A leucine at the end of a helix sits amid the surface that this antibody Fv addresses, with a proline beside it and several arginines nearby. The target is a DeoR family transcriptional regulator from Streptomyces, possibly just one domain of it. All structures here, and every gain, loss or tie, are estimated by computation and have not been measured.

Target: MSASTDRARIRTLLATVRREGGIWTTSRAQDVYRPLGIVQRGTARRDLALLAEHGHLVEVPGHDRTYRVNQARDAA

Starting Fv: VH: QVQLVQSGAEVKKPGASVKVSCKASGYTFTTYGITWVRQAPGQGLEWMGWILVDTGFINYAQRLQGRVTMTTDTSTSTAYMELRSLRSDDTAVYYCARMTYVYPGRGTIAFDPWGQGTLVTVSS VL: DIQMTQSPSSLSASVGDRVTITCRASQSISSYLNWYQQKPGKAPKLLISAASNLQSGVPSRFSGSGSGTDFTLTISSLQPDDFATYYCQQTYGAPTTFGQGTKLEIK

Numbering runs sequentially along each chain. Binder residues are marked VH or VL, and unmarked residues are the target's. Initially, CDR-H2 lies against A8, R9, R11, T12, the leucine L36 and I38, while CDR-H3 reaches R19 and P35, and CDR-L3 meets R34. Each candidate is compared with the template, the best design so far.

What happens with F to M at position 57 of VH and Y to L at position 92 of VL? VH F57 rests against A8, R9, L36 and I38, while VL Y92 lies along R34 and shares a backbone hydrogen bond with it.

Result: Predicted affinity is much lower, and no reliable pose emerges. Both swaps remove a flat ring from a contact, so either could be responsible.

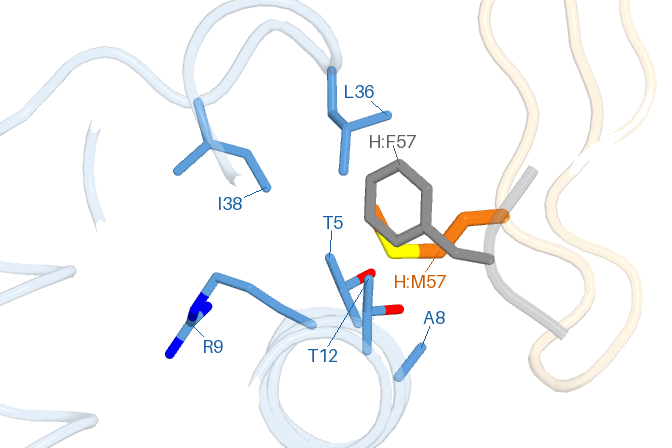
VH F57M near A8, R9, L36 and I38, with the old side chain gray, the new one orange and target residues blue. Only one of the repeated predictions is pictured each time, with dashes for its possible hydrogen bonds; only those that persist from model to model count as bonds in the text.

How does R to K at position 106 of VH fare alongside Y to V at position 92 of VL? VH R106 has no lasting target contact, and VL Y92 leans on R34.

Result: The candidate underperforms badly in silico, with its placement uncertain. The VH swap is conservative, so suspicion falls on valine, probably too short to cover the arginine.

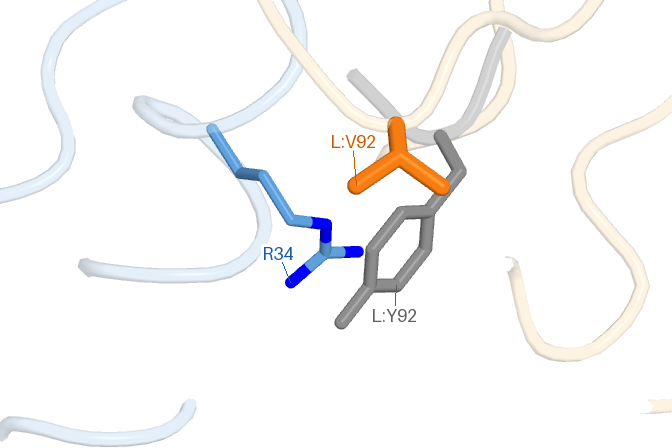
VL Y92V beside R34.

What follows from L to N at position 52 of VH with Y to E at position 92 of VL? The old residues contact L36 and R34, respectively.

Result: Predicted affinity decreases sharply, and the complex cannot be modelled with confidence. Glutamate might pair with arginine, but any such benefit seems outweighed by losing the ring or putting a polar amide against L36.

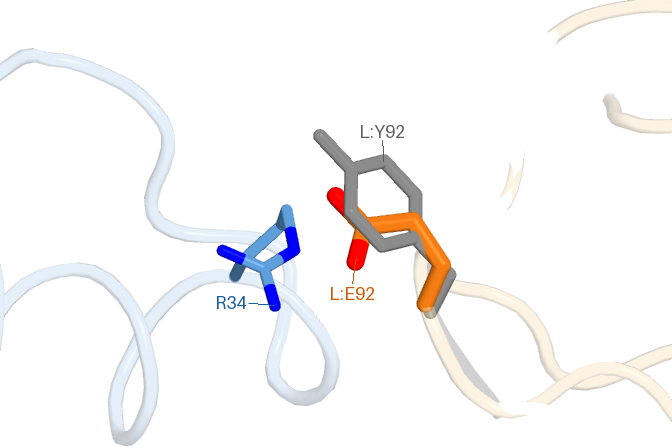
VL Y92E, overlaid on the template's pose, beside R34.

What about T to E at position 55 of VH, with Y to L at position 92 of VL? VH T55 nestles against R11 and T12 and hydrogen-bonds to T12, while VL Y92 covers R34.

Result: Again predicted affinity is far lower, without a dependable pose. Glutamate may be too long for threonine's niche, though the recurring VL leucine could suffice as an explanation.

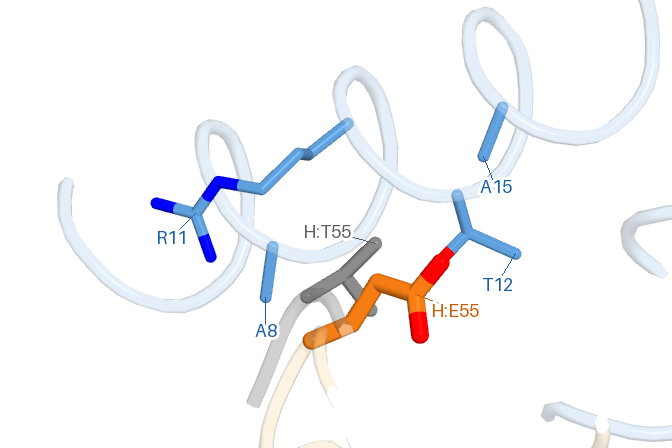
VH T55E among A8, R11, T12 and A15.

How do L to W at position 52 of VH and G to R at position 93 of VL compare with the template? VH L52 presses on L36, and VL G93 only grazes R34 and P35.

Result: Predicted affinity decreases. VH W52 still meets L36, and VL R93 rests on R34, bringing positive charges close. VH T31 gains a hydrogen bond to R19 and VH Y101 engages T16 and V32, but VL Y92 loses its backbone bond to R34. The added bulk may shift the fit.

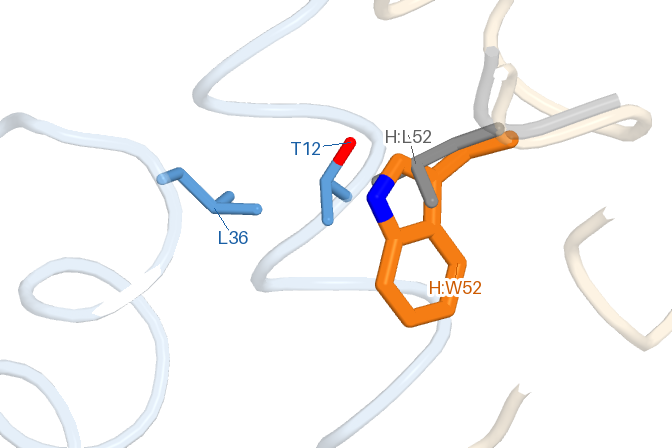
VH L52W near T12 and L36.

What is the effect of N to D at position 59 and R to N at position 106, both in VH? VH N59 brushes P35 and L36, while VH R106 makes no persistent contact.

Result: Predicted affinity is much lower, and no trustworthy pose is found. Aspartate may sit poorly beside these nonpolar residues, although such faint contacts explain little.

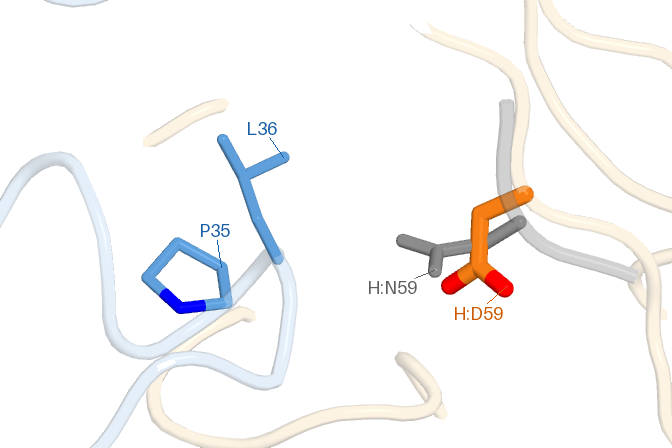
VH N59D near P35 and L36.

Where do G to R at position 56 and Y to P at position 101, both in VH, lead? The glycine skims A8, and the tyrosine skims R19.

Result: This candidate outperforms in silico and becomes the template, with both swaps kept. VH R56 only brushes A8 and R11, and VH P101 has no steady contact, so contacts do not explain the gain. Proline might stiffen CDR-H3 usefully.

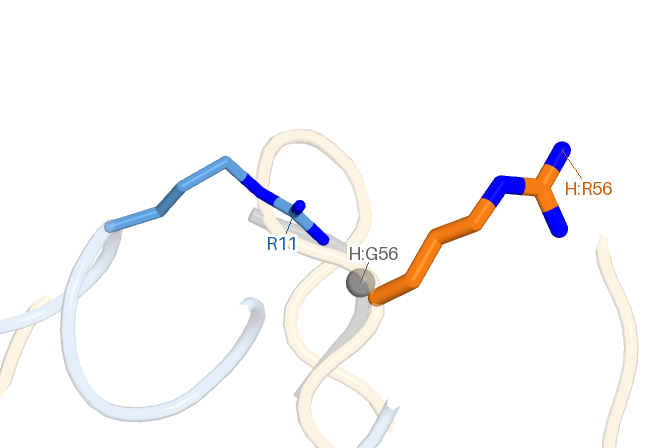
VH G56R beside R11.

What comes of Y to F at position 103 of VH and A to G at position 94 of VL? VH Y103 now lightly touches T12, T16 and R19, and VL A94 grazes the stretch from R34 to G37.

Result: Predicted affinity is lower. VL G94 forms a main-chain hydrogen bond with R34, but VH F103 loses touch with the target. The missing hydroxyl or a floppier CDR-L3 could be the cost.

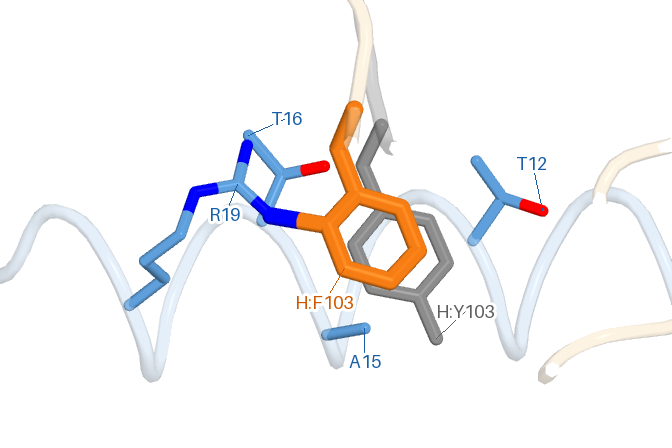
VH Y103F near T12, A15, T16 and R19.

How does the interface take N to T at position 59 of VH and A to V at position 94 of VL? In this template VH N59 hydrogen-bonds to the L36 backbone, and VL A94 skims R34 through G37.

Result: Predicted affinity decreases steeply. VL V94 packs against P35 and G37, but VH T59 merely brushes L36. Threonine probably cannot reach the backbone as asparagine does, and valine may crowd the turn.

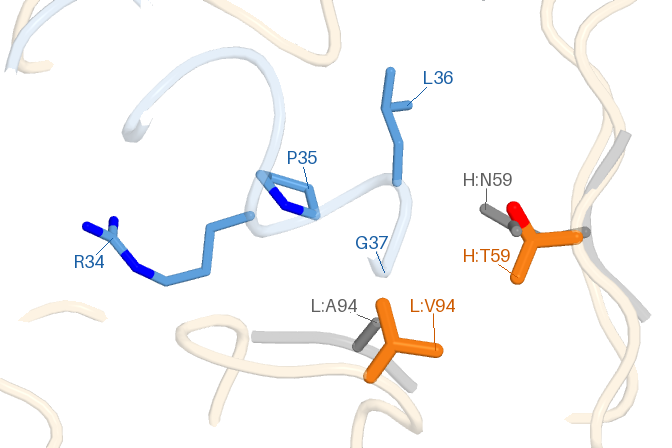
VL A94V and VH N59T around R34, P35, L36 and G37.

What do P to T at position 104 of VH and G to S at position 93 of VL do? VH P104 sits against P35 and L36, while VL G93 has only glancing contact with R34 and P35.

Result: Predicted affinity increases, and both swaps enter the template. VH T104 hydrogen-bonds to E20 through its backbone and to E20 and R28 through its side chain, packing against these, W24 and D31. VL S93 stays peripheral. VH L52 and VH V102 gain packing on L36, and VL A94 bonds to the P35 backbone, though VH I109 leaves P35. Threonine is the likelier cause, since its hydroxyl and backbone NH can serve this polar patch as proline cannot.

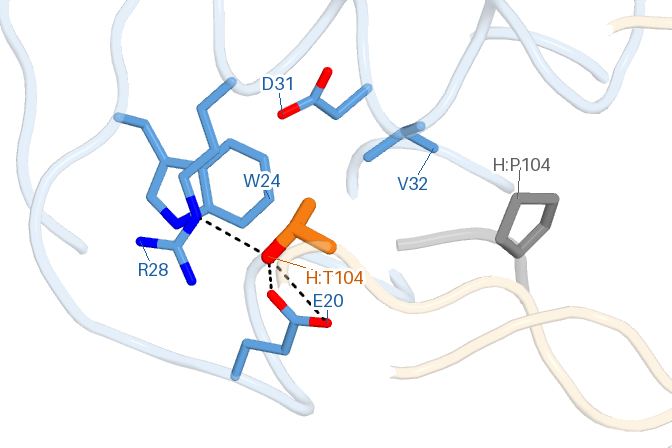
VH P104T near E20, W24, R28, D31 and V32, with the old binder overlaid on the new pose.

What if P to Y at position 101 of VH accompanies A to E at position 94 of VL? VH P101 grazes R19, while VL A94 rests on L36 and makes main-chain bonds with R34 and P35.

Result: The candidate underperforms heavily in silico and has no credible pose. A long, charged side chain probably fits poorly so near the target's backbone, and restoring tyrosine may also unsettle CDR-H3.

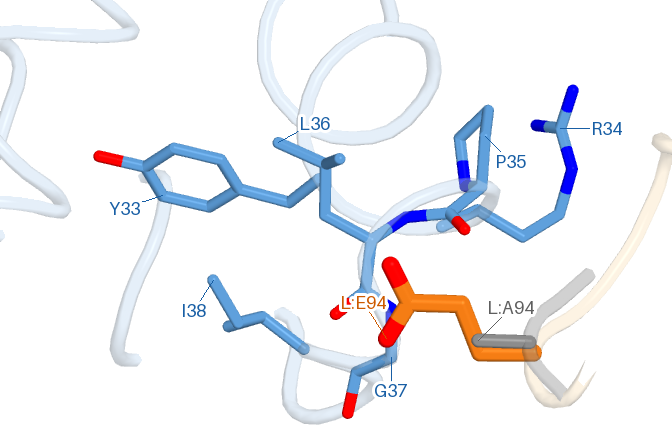
VL A94E, overlaid on the template's pose, beside Y33 through I38.

How do L to E at position 52 and Y to F at position 103, both in VH, turn out? The leucine contacts L36, and the tyrosine brushes R19 and E20.

Result: Predicted affinity is far lower, leaving the binding mode unresolved. Burying a carboxylate against L36 is a plausible penalty, though phenylalanine also appears in an earlier loss.

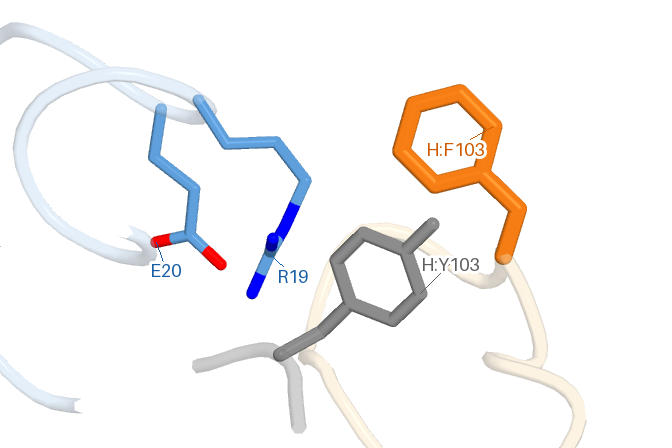
VH Y103F, overlaid on the template's pose, near R19 and E20.

What changes with D to N at position 54 of VH and S to R at position 93 of VL? VH D54 has no regular contact, and VL S93 just reaches R34 and P35.

Result: Predicted affinity is higher, and the template takes both swaps. VH N54 brushes A15, while VL R93 lies against R34 and V39, where its long side chain may add useful packing despite the charge. Its earlier loss may therefore reflect the accompanying VH W52 or the different template.

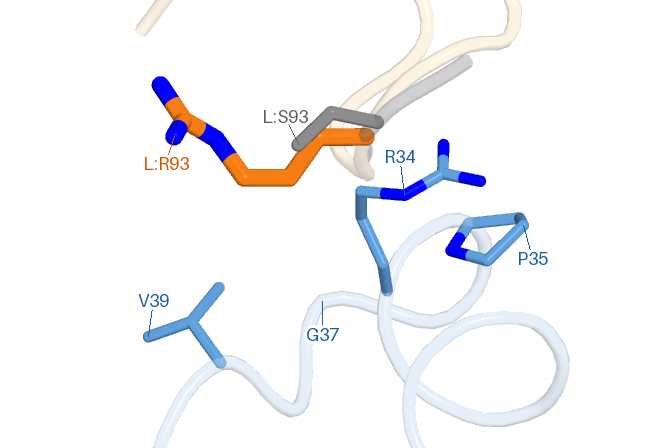
VL S93R near R34, P35, G37 and V39.

What results from F to V at position 57 and V to W at position 102, both in VH? VH F57 spans A8, R9, L36 and I38, while VH V102 contacts V32 and L36 and bonds to R19 through its backbone.

Result: Predicted affinity decreases greatly, and no convincing pose remains. Shrinking one side chain may leave a gap, while enlarging the other may cause crowding.

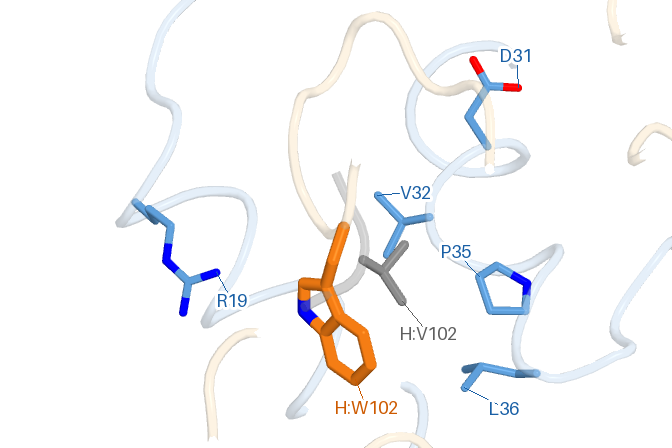
VH V102W near R19, D31, V32, P35 and L36.

How does N to D at position 59 of VH combine with A to V at position 94 of VL? VH N59 bonds to the L36 backbone, and VL A94 touches L36 and bonds to the P35 backbone.

Result: The pair underperforms by a wide margin in silico, with no reliable placement. Aspartate lacks asparagine's side-chain hydrogen-bond donor, and valine may again be too bulky.

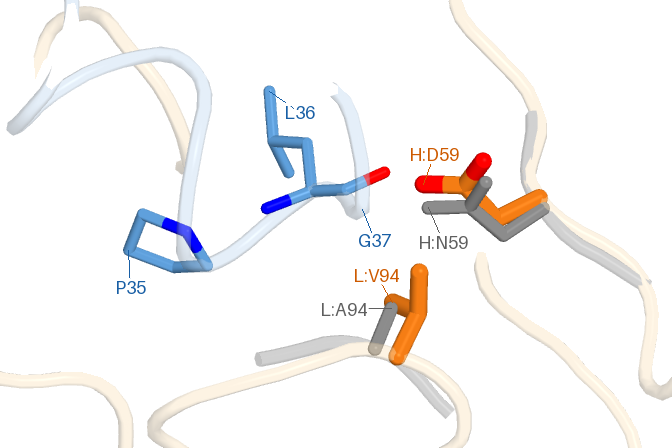
VL A94V and VH N59D, overlaid on the template's pose, near P35, L36 and G37.

What happens with Y to M at position 103 of VH and Y to N at position 92 of VL? VH Y103 grazes R19, E20 and D31, and VL Y92 keeps its packing and backbone bond with R34.

Result: Predicted affinity is lower. VH M103 brushes the same residues plus T16, and VL N92 preserves the R34 contacts while adding a hydrogen bond. Contacts do not account for the decline, though either lost ring may matter.

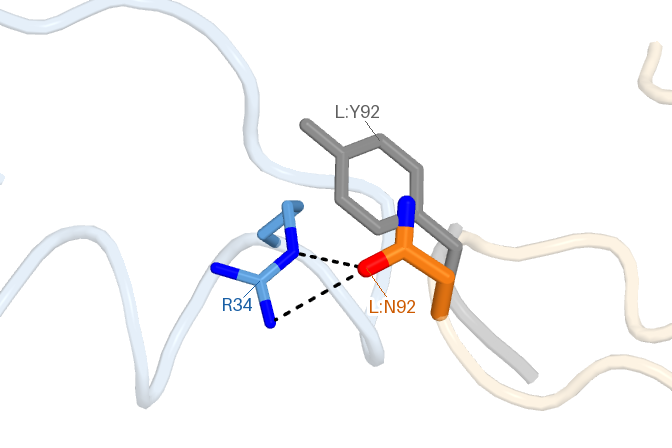
VL Y92N beside R34.

The best design overall carries VH N54, R56, P101 and T104 with VL R93. Its interface is modelled confidently, and its predicted affinity is far higher than at the start.

Final Fv: VH: QVQLVQSGAEVKKPGASVKVSCKASGYTFTTYGITWVRQAPGQGLEWMGWILVNTRFINYAQRLQGRVTMTTDTSTSTAYMELRSLRSDDTAVYYCARMTPVYTGRGTIAFDPWGQGTLVTVSS VL: DIQMTQSPSSLSASVGDRVTITCRASQSISSYLNWYQQKPGKAPKLLISAASNLQSGVPSRFSGSGSGTDFTLTISSLQPDDFATYYCQQTYRAPTTFGQGTKLEIK

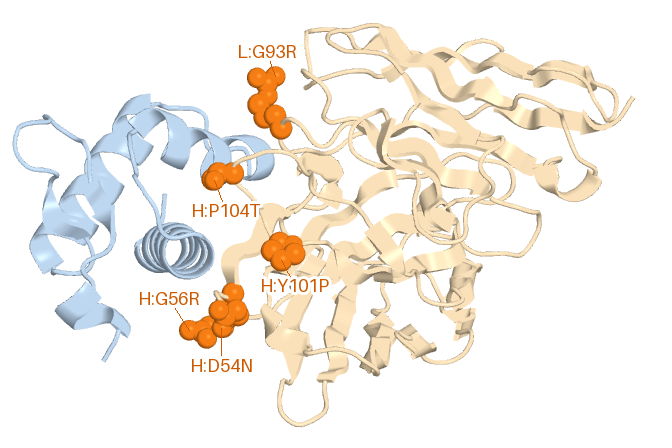
The whole final complex, with the target pale blue, the binder pale orange and changed side chains as orange spheres.

Because swaps come in pairs, individual preferences remain inferences. The predictions favor a well-fitted hydrophobic surround for L36, built from VH W50, L52, F57 and V102 with a small VL A94. Around it they favor short, uncharged polar side chains: VH T55 at T12, VH N59 at the L36 backbone and VH T104 at E20 and R28. R34 appears best served by tyrosine at VL 92, with arginine at VL 93 extending to V39. VH R56, P101 and Y103 are worth keeping, though their roles are unclear.

The predictions discourage giving up the rings at VH 57 or VL 92, and adding bulk at VH 52, VH 102 or VL 94. Despite the target's many arginines, every candidate that introduces an acidic side chain has much lower predicted affinity, so fit and hydrogen bonding look like better guides here than opposite charge.